The target is a universal stress protein from Ligilactobacillus ubinensis.

Target sequence: MYKHILIGIDGSKQAKQAFTIGCSLAEALNAKISLLWVINRDRSMDISFGASEDFYREQAQYARENLQPYIKEATDKKLTVSENVLVGNAKNILADTFPKENGIDLIVIGQTGMNNIEKLVVGSHTSYVIRNSACDVLVVK

Starting nanobody, numbered sequentially along the chain: EVQLVESGGGLVQTGDSLRLSCAASGSDSIIFYMAWFRQAPGKQRELVARVNPKGTAHYADFAKVRFTISRDTAKQTVYLQMSSLRPEDTAVYYCAVLGPDGNYWGQGTQVTVSS

A model of the two together, with the target as the first chain:
């Protein structure tokens, strides 16, 4: 059924739950996993925080470090897993470009993002992925 | 929901020090950057400093010598130690955090430095 599962990771508790469920599915289906952490970049964010290349490089390094325990856990379960840290438009990368370029047939993501404010609005990235992705989406609550 | 509460502002004299603090609550995940911004009357809001979870800081040029940002990740709290304050440091100081969908801001705390 599913052969290549994308799991969206952002450091949140719900992303950890998404990882757990995504790994269980991959085991049952003999599927491979792509872990994806997108560092969102747009011009208004650059202006707000006075961003430089250091700003994005620091986030990318942090994301790679925080993905290592996930990689180890998946590898310990004998799963094929890839680490992906990208800088760009998070909605578009999650919903469209990464899935198309990598043959993703299932996206597993949390209902909300990195903080509780998103729960009241229902994470804007999650809502966008549901509406705009060509493949199936599993939302972990 | 993330709520940011600033404290530590006030009226001080030139040469004084102040320590601002800001506590973030309502987040169930790691906040990557915590930051201080300031806005003087009639001016644009500007970054003062930001700090990542490892304690690595970045400062605006005007802040590098006189200000120190730090954080207590366990308490989700960021601090700004301001030394040798000058009248031009008079501004509303805002706490900010970087979220995945954008920035979250506190209500601000007034710092006024008299001659």

Every structure here is modelled, and every gain, loss or tie is a computational estimate rather than a measurement.

## Mutant 1: I30V and F32L

What happens when the binder's CDR1 takes two smaller side chains, I30V and F32L?

Result: The pair is predicted to be deleterious. In the starting design, I30 rests against target Y62, and F32 against target E58, Q59 and Y62. The mutant cannot be placed reliably. Trimming both may weaken the fit around Y62, but their separate effects are unknown.

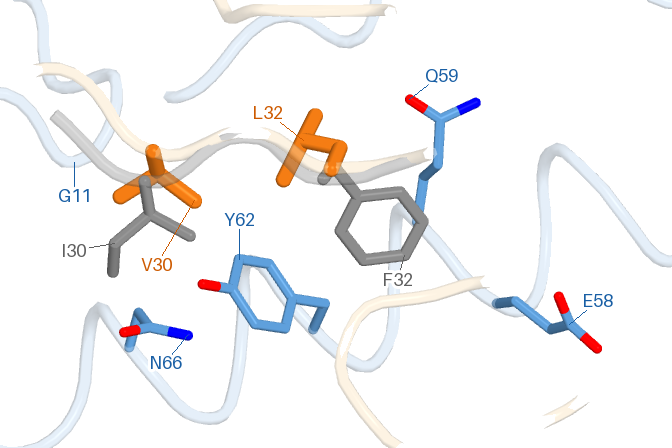
F32L and I30V near target E58, Q59 and Y62, with old side chains in gray, new ones in orange and target residues in blue. Dashes in these pictures mark polar contacts in a single prediction; the description keeps to bonds found in a majority of the models.

## Mutant 2: L98K

How does a positive charge in CDR3, L98K, affect the design?

Result: Predicted affinity is higher, and L98K enters the baseline. Leucine lies against target M45, F49 and F55. Lysine keeps both phenylalanine contacts, reaches target Q59, and adds a salt bridge to D46 and a hydrogen bond to the N40 backbone. Its hydrocarbon stem and charged tip probably suit this mixed surface, although the pose also shifts and rearranges CDR1 contacts.

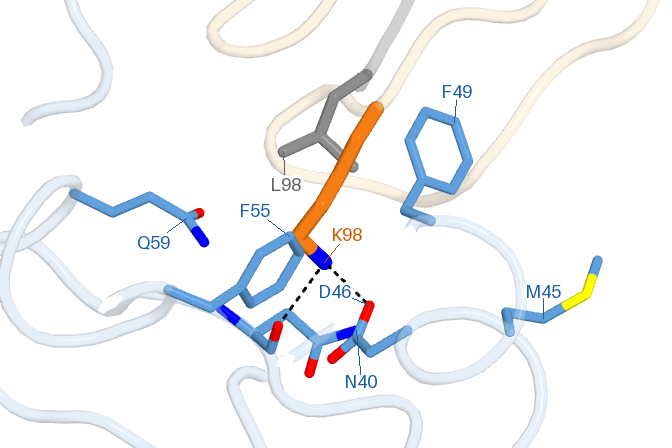
L98K with target N40, M45, D46, F49, F55 and Q59.

## Mutant 3: Y33L and N103Y

What comes of combining Y33L in CDR1 with N103Y in CDR3?

Result: The combination is predicted to be neutral, so the baseline stays. L33 still meets target F49 and F55, but gives up tyrosine's hydrogen bonds and its contacts with E58 and Q59. Y103 keeps asparagine's contacts with target M45 and F49, reaches D42 and hydrogen-bonds to D46. The substitutions may offset each other, or both may matter little.

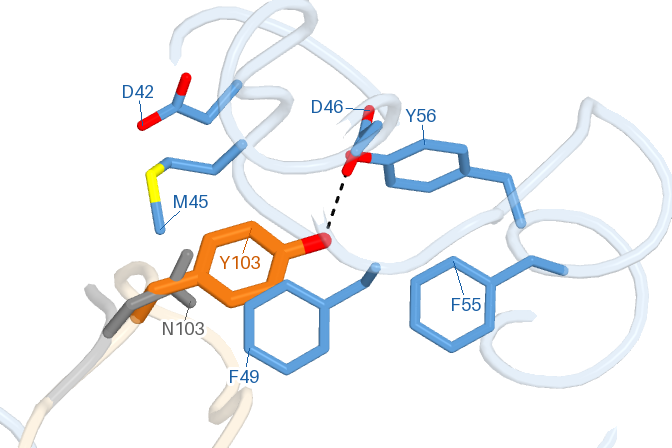
N103Y with target D42, M45, D46 and F49.

## Mutant 4: Y33W

What does a larger ring, Y33W, do in CDR1?

Result: Predicted affinity is about the same, and tyrosine stays. Tryptophan covers the same target residues, F49, F55, E58 and Q59, without tyrosine's hydrogen bonds to E58 and the F55 backbone. Binder H58 picks up a bond to target E58. Nonpolar coverage may matter more at position 33 than the hydroxyl does.

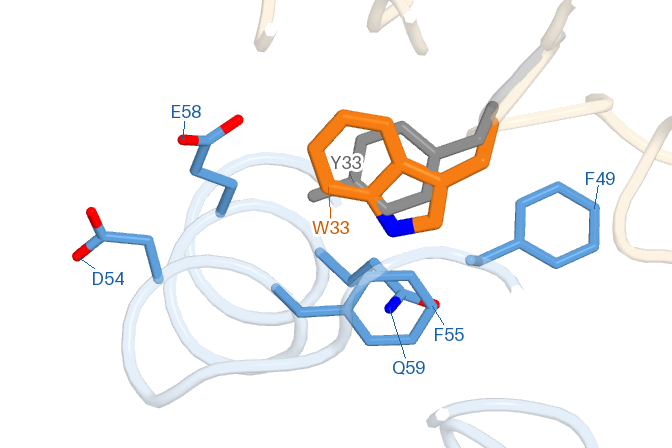
Y33W with target F49, F55, E58 and Q59.

## Mutant 5: A96W

How does the design respond to A96W at the base of CDR3?

Result: This is a large predicted loss. Alanine touches target F49, and tryptophan reaches F55 too. However, the pose shifts, binder D28 and S29 lose their hydrogen bonds to target K13 and D10, and binder D101 comes close to the like-charged D10. The bulky ring probably fits only by displacing the binder.

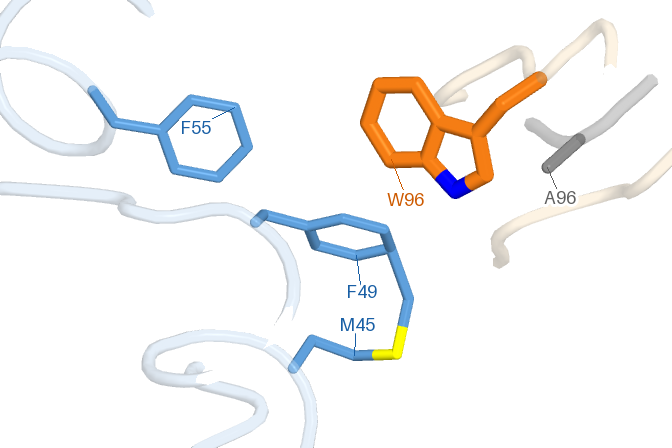
A96W with target M45, F49 and F55.

## Mutant 6: F32M

What if F32M replaces a CDR1 ring with a flexible chain?

Result: The mutant underperforms in silico. Methionine retains phenylalanine's contacts with target Q59 and Y62 but loses E58, while binder I30 loses touch with target G11. A flat ring seems to cover this stretch of helix better, consistent with the earlier loss involving F32L.

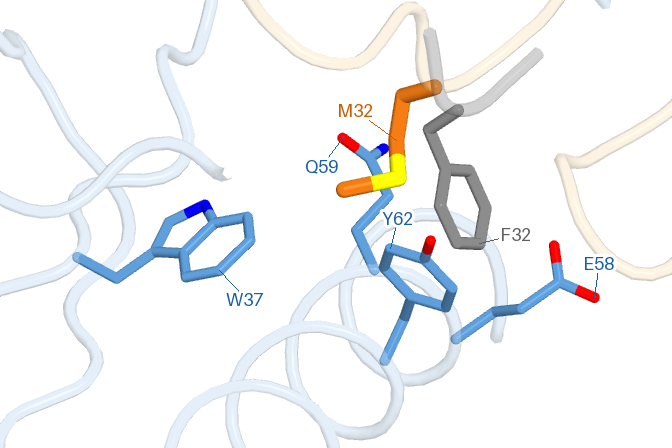
F32M with target E58, Q59 and Y62.

## Mutant 7: D28L and Y33T

How do D28L and Y33T fare together in CDR1?

Result: Predicted affinity is far lower. In the baseline, D28 touches target S12 and hydrogen-bonds to the K13 backbone, while Y33 spans target F49, F55, E58 and Q59. The mutant has no dependable pose. Leucine lacks a side-chain hydrogen-bonding group and threonine lacks tyrosine's reach, so either could be responsible.

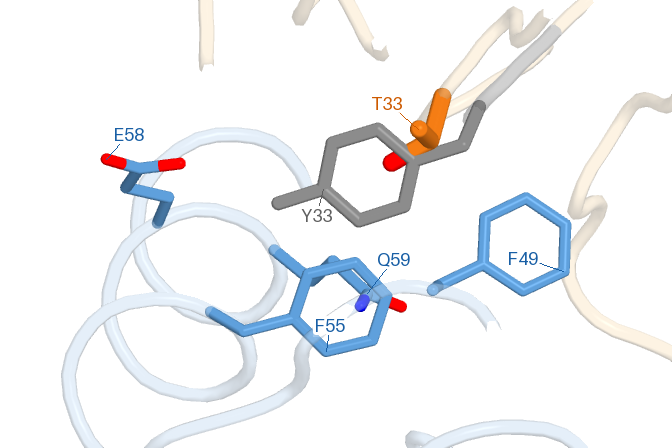
Y33T with target F49, F55, E58 and Q59.

## Mutant 8: D28R and P100L

What follows from a CDR1 charge reversal, D28R, paired with P100L in CDR3?

Result: The pair gives a predicted loss. R28 trades aspartate's contacts with target S12 and K13 for one with G113. P100 only grazes target N40 and H125, whereas L100 meets D10, and binder S29 loses its hydrogen bond to that residue. Weaker polar contacts along the target's D10–K13 stretch may explain the decline.

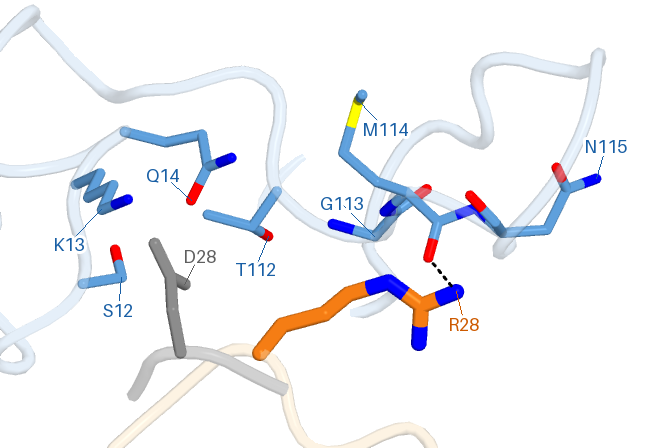
D28R with target S12, K13 and G113.

## Mutant 9: N52L

What is the effect of a nonpolar substitution in CDR2, N52L?

Result: It is predicted to be neutral and is not kept. Asparagine hydrogen-bonds to target E58, while leucine simply rests against E58 and F55. The pose shifts, with binder D28 and S29 losing hydrogen bonds as I30 and F32 find new contacts. These exchanges appear to balance.

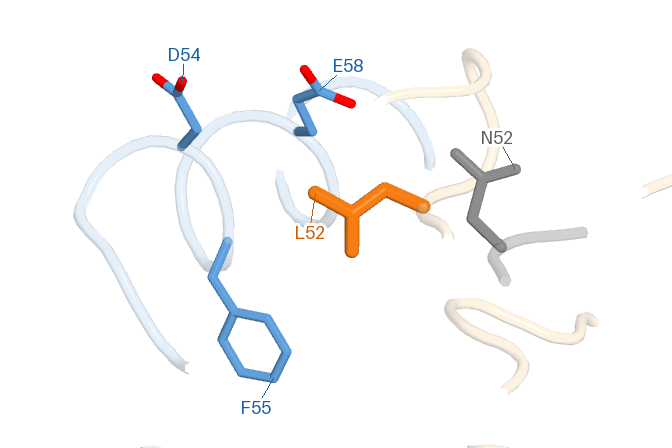
N52L with target D54, F55 and E58.

## Mutant 10: I30T and K54R

How does the binder fare with I30T in CDR1 and K54R in CDR2?

Result: It outperforms the baseline in silico, and both substitutions carry forward. T30 preserves isoleucine's contacts with target W37 and Y62, loses G11, and gains hydrogen bonds to the D10 backbone. R54 maintains lysine's salt bridge to target E65. Threonine's mix of methyl and hydroxyl plausibly suits a site between aromatic rings and exposed backbone, though neither substitution is tested alone.

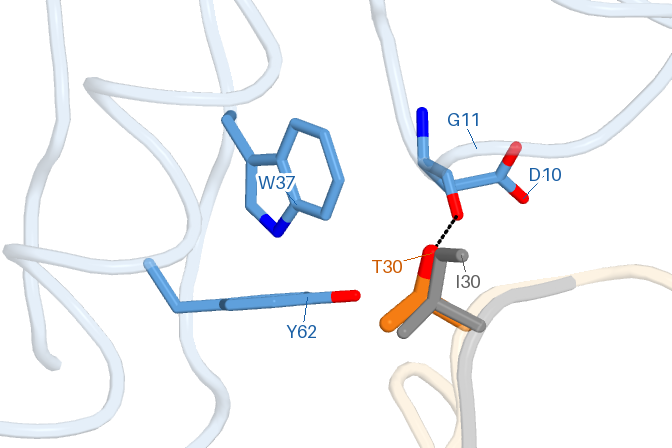
I30T with target D10, G11, W37 and Y62.

## Mutant 11: Y33G

What happens when Y33G removes a CDR1 side chain altogether?

Result: The substitution is predicted to be strongly deleterious. Baseline Y33 lies against target F49, F55 and Q59 and hydrogen-bonds to E58. With glycine, no reliable complex emerges. This single substitution suggests that the interface depends on bulk here, though glycine may also loosen the loop.

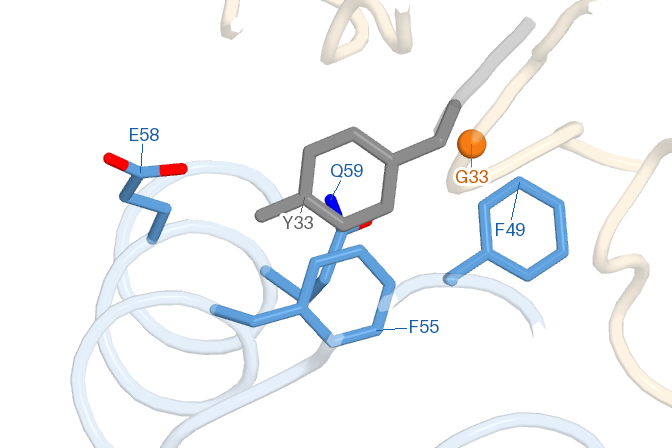
Y33G with target F49, F55, E58 and Q59.

## Mutant 12: S29R and F32L

What do S29R and F32L do together in CDR1?

Result: The mutant underperforms by a wide margin in silico. Baseline S29 hydrogen-bonds to target D10, and F32 touches target Q59 and Y62. The mutant's placement is too uncertain to interpret. Arginine could be too large for serine's spot despite the nearby negative charge, but losing the F32 ring is also a plausible cause.

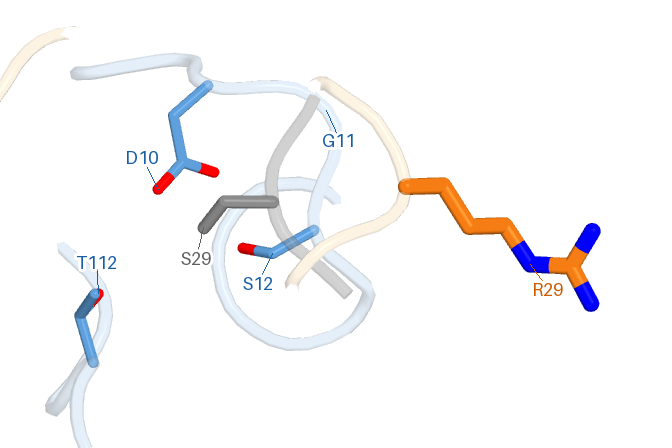
S29R, laid onto the baseline's pose, with target D10, G11 and S12.

## Mutant 13: T30I and Y33P

How does CDR1 respond to the reversion T30I alongside Y33P?

Result: Predicted affinity is much lower. The pose shifts, and I30 makes no stable contact in place of threonine's bonds to target D10. Proline still touches target F55 and Q59 but loses F49 and the bond to E58. Since earlier baselines accommodate I30, the short, backbone-constraining proline is the likelier main cause.

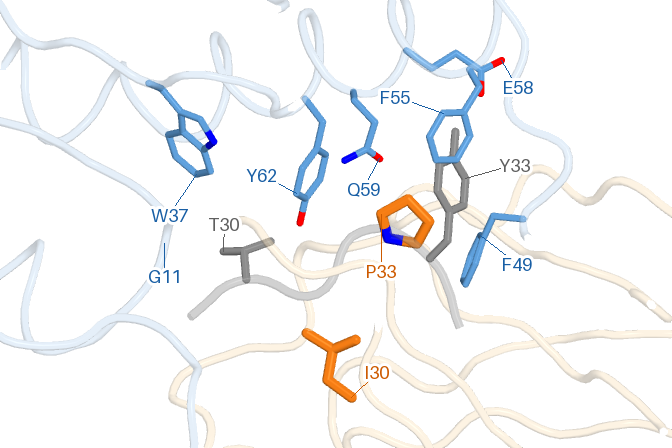
Y33P and T30I with target W37, F49, F55, E58, Q59 and Y62.

## Mutant 14: Y33Q and R54G

What is the outcome of Y33Q in CDR1 with R54G in CDR2?

Result: The pair brings a large predicted loss, with no trustworthy pose. Glutamine offers less nonpolar surface than tyrosine for target F49 and F55, and glycine cannot make arginine's salt bridge to target E65. Either change could contribute.

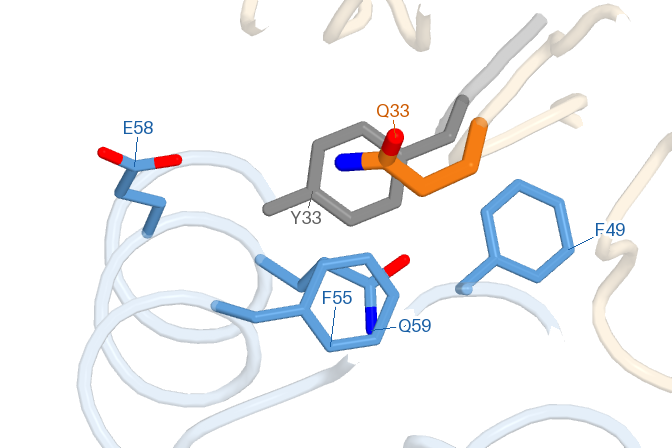
Y33Q with target F49, F55, E58 and Q59.

## Mutant 15: P53I and D101I

What happens with isoleucine in both CDR2 and CDR3, through P53I and D101I?

Result: The pair is predicted to be beneficial and joins the baseline. I53 touches target Y62, as proline does. D101 rests against target H125, whereas I101 hydrogen-bonds to it through the binder's backbone. Binder R50 and P100 gain contacts with target F49 and W37, respectively. Removing a negative charge near target D10 may help, but the credit cannot be divided.

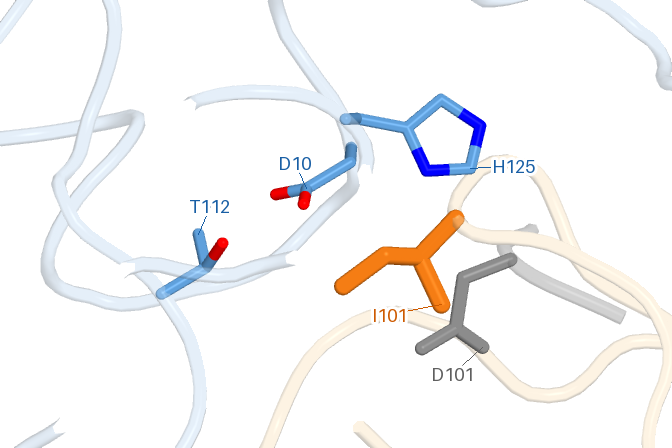
D101I with target D10, T112 and H125.

## Mutant 16: I101D and N103A

How does CDR3 fare with the reversion I101D plus N103A?

Result: Predicted affinity falls sharply. D101 touches target H125 and swaps its backbone hydrogen bond from H125 to N40. A103 meets target M45, just as asparagine does. Farther away, binder T30 and Y33 lose hydrogen bonds to the target backbone. The restored charge may unsettle the fit, though alanine's share is unknown.

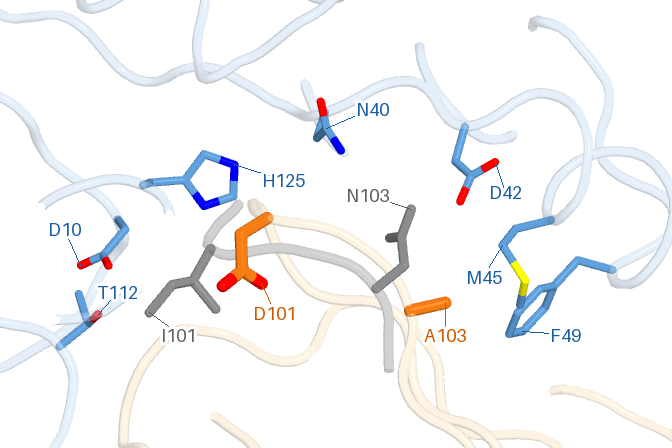
I101D and N103A with target D10, N40, M45 and H125.

## Mutant 17: N103G

What does removing a CDR3 side chain through N103G do?

Result: This is a predicted gain, and N103G is kept. Asparagine rests against target M45, while glycine only skims M45 and N40. Binder K98 adds close contact with target D46, and I101 loses its bond to H125. These contacts do not clearly explain the gain, although glycine's backbone freedom might let CDR3 settle better.

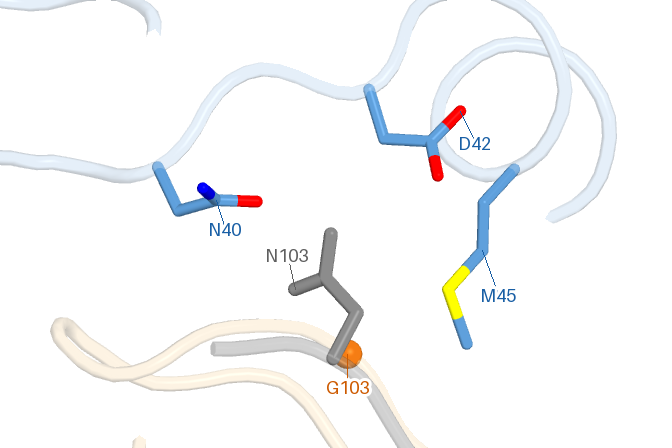
N103G with target N40, D42 and M45.

## Mutant 18: G26L and I101T

What comes of G26L in CDR1 together with I101T in CDR3?

Result: The combination is predicted to be strongly deleterious, and the baseline stands. Like glycine, L26 only brushes target G113, M114 and N115. Position 101 trades isoleucine's contact with target D10 for threonine's with H125. Binder S29, F32 and K98 each lose a contact, though F32 gains others. Restricting CDR1 or making position 101 more polar could be responsible.

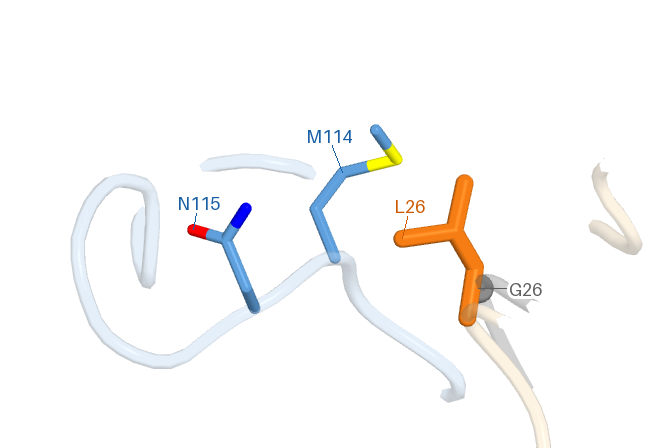
G26L with target M114 and N115.

## What this target wants

The best design is mutant 17, carrying I30T, P53I, K54R, L98K, D101I and N103G. Its modelled interface is confident, and its predicted affinity is far higher than the starting design's.

Final sequence: EVQLVESGGGLVQTGDSLRLSCAASGSDSTIFYMAWFRQAPGKQRELVARVNIRGTAHYADFAKVRFTISRDTAKQTVYLQMSSLRPEDTAVYYCAVKGPIGGYWGQGTQVTVSS

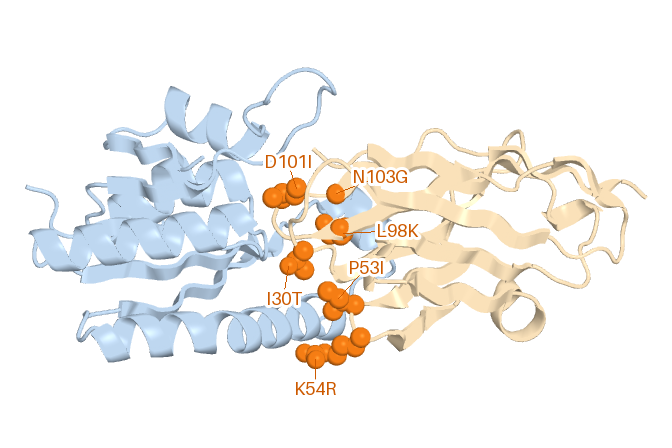
The final complex, with the target in pale blue, the binder in pale orange and side chains that differ from the start as orange spheres.

The predictions favor nonpolar coverage of target F49 and F55. Binder position 33 needs a sizeable hydrophobic side chain: tyrosine and tryptophan perform alike, and leucine is tolerated alongside N103Y. Binder A35, F37, R50 and A96 also surround F49. Along the target's E58–E65 helix, the favored binder residues are aromatic F32 and nonpolar I53 against Y62.

Around these contacts, the predictions favor well-placed polar groups. Binder K98, a gain on its own, crosses the nonpolar patch to reach target D46, and R54 pairs with target E65. Short polar side chains at binder D28, S29 and T30 bond to the target's D10–K13 stretch. In CDR3, the preferred combination is isoleucine at 101 and glycine at 103.

The clearest substitutions to avoid in the binder are glycine at 33, tryptophan at 96 and methionine at 32. Other small or polar residues at 33, bulky ones at 26, 28 or 29, and aspartate or threonine in place of I101 also accompany predicted losses, though only in paired mutants.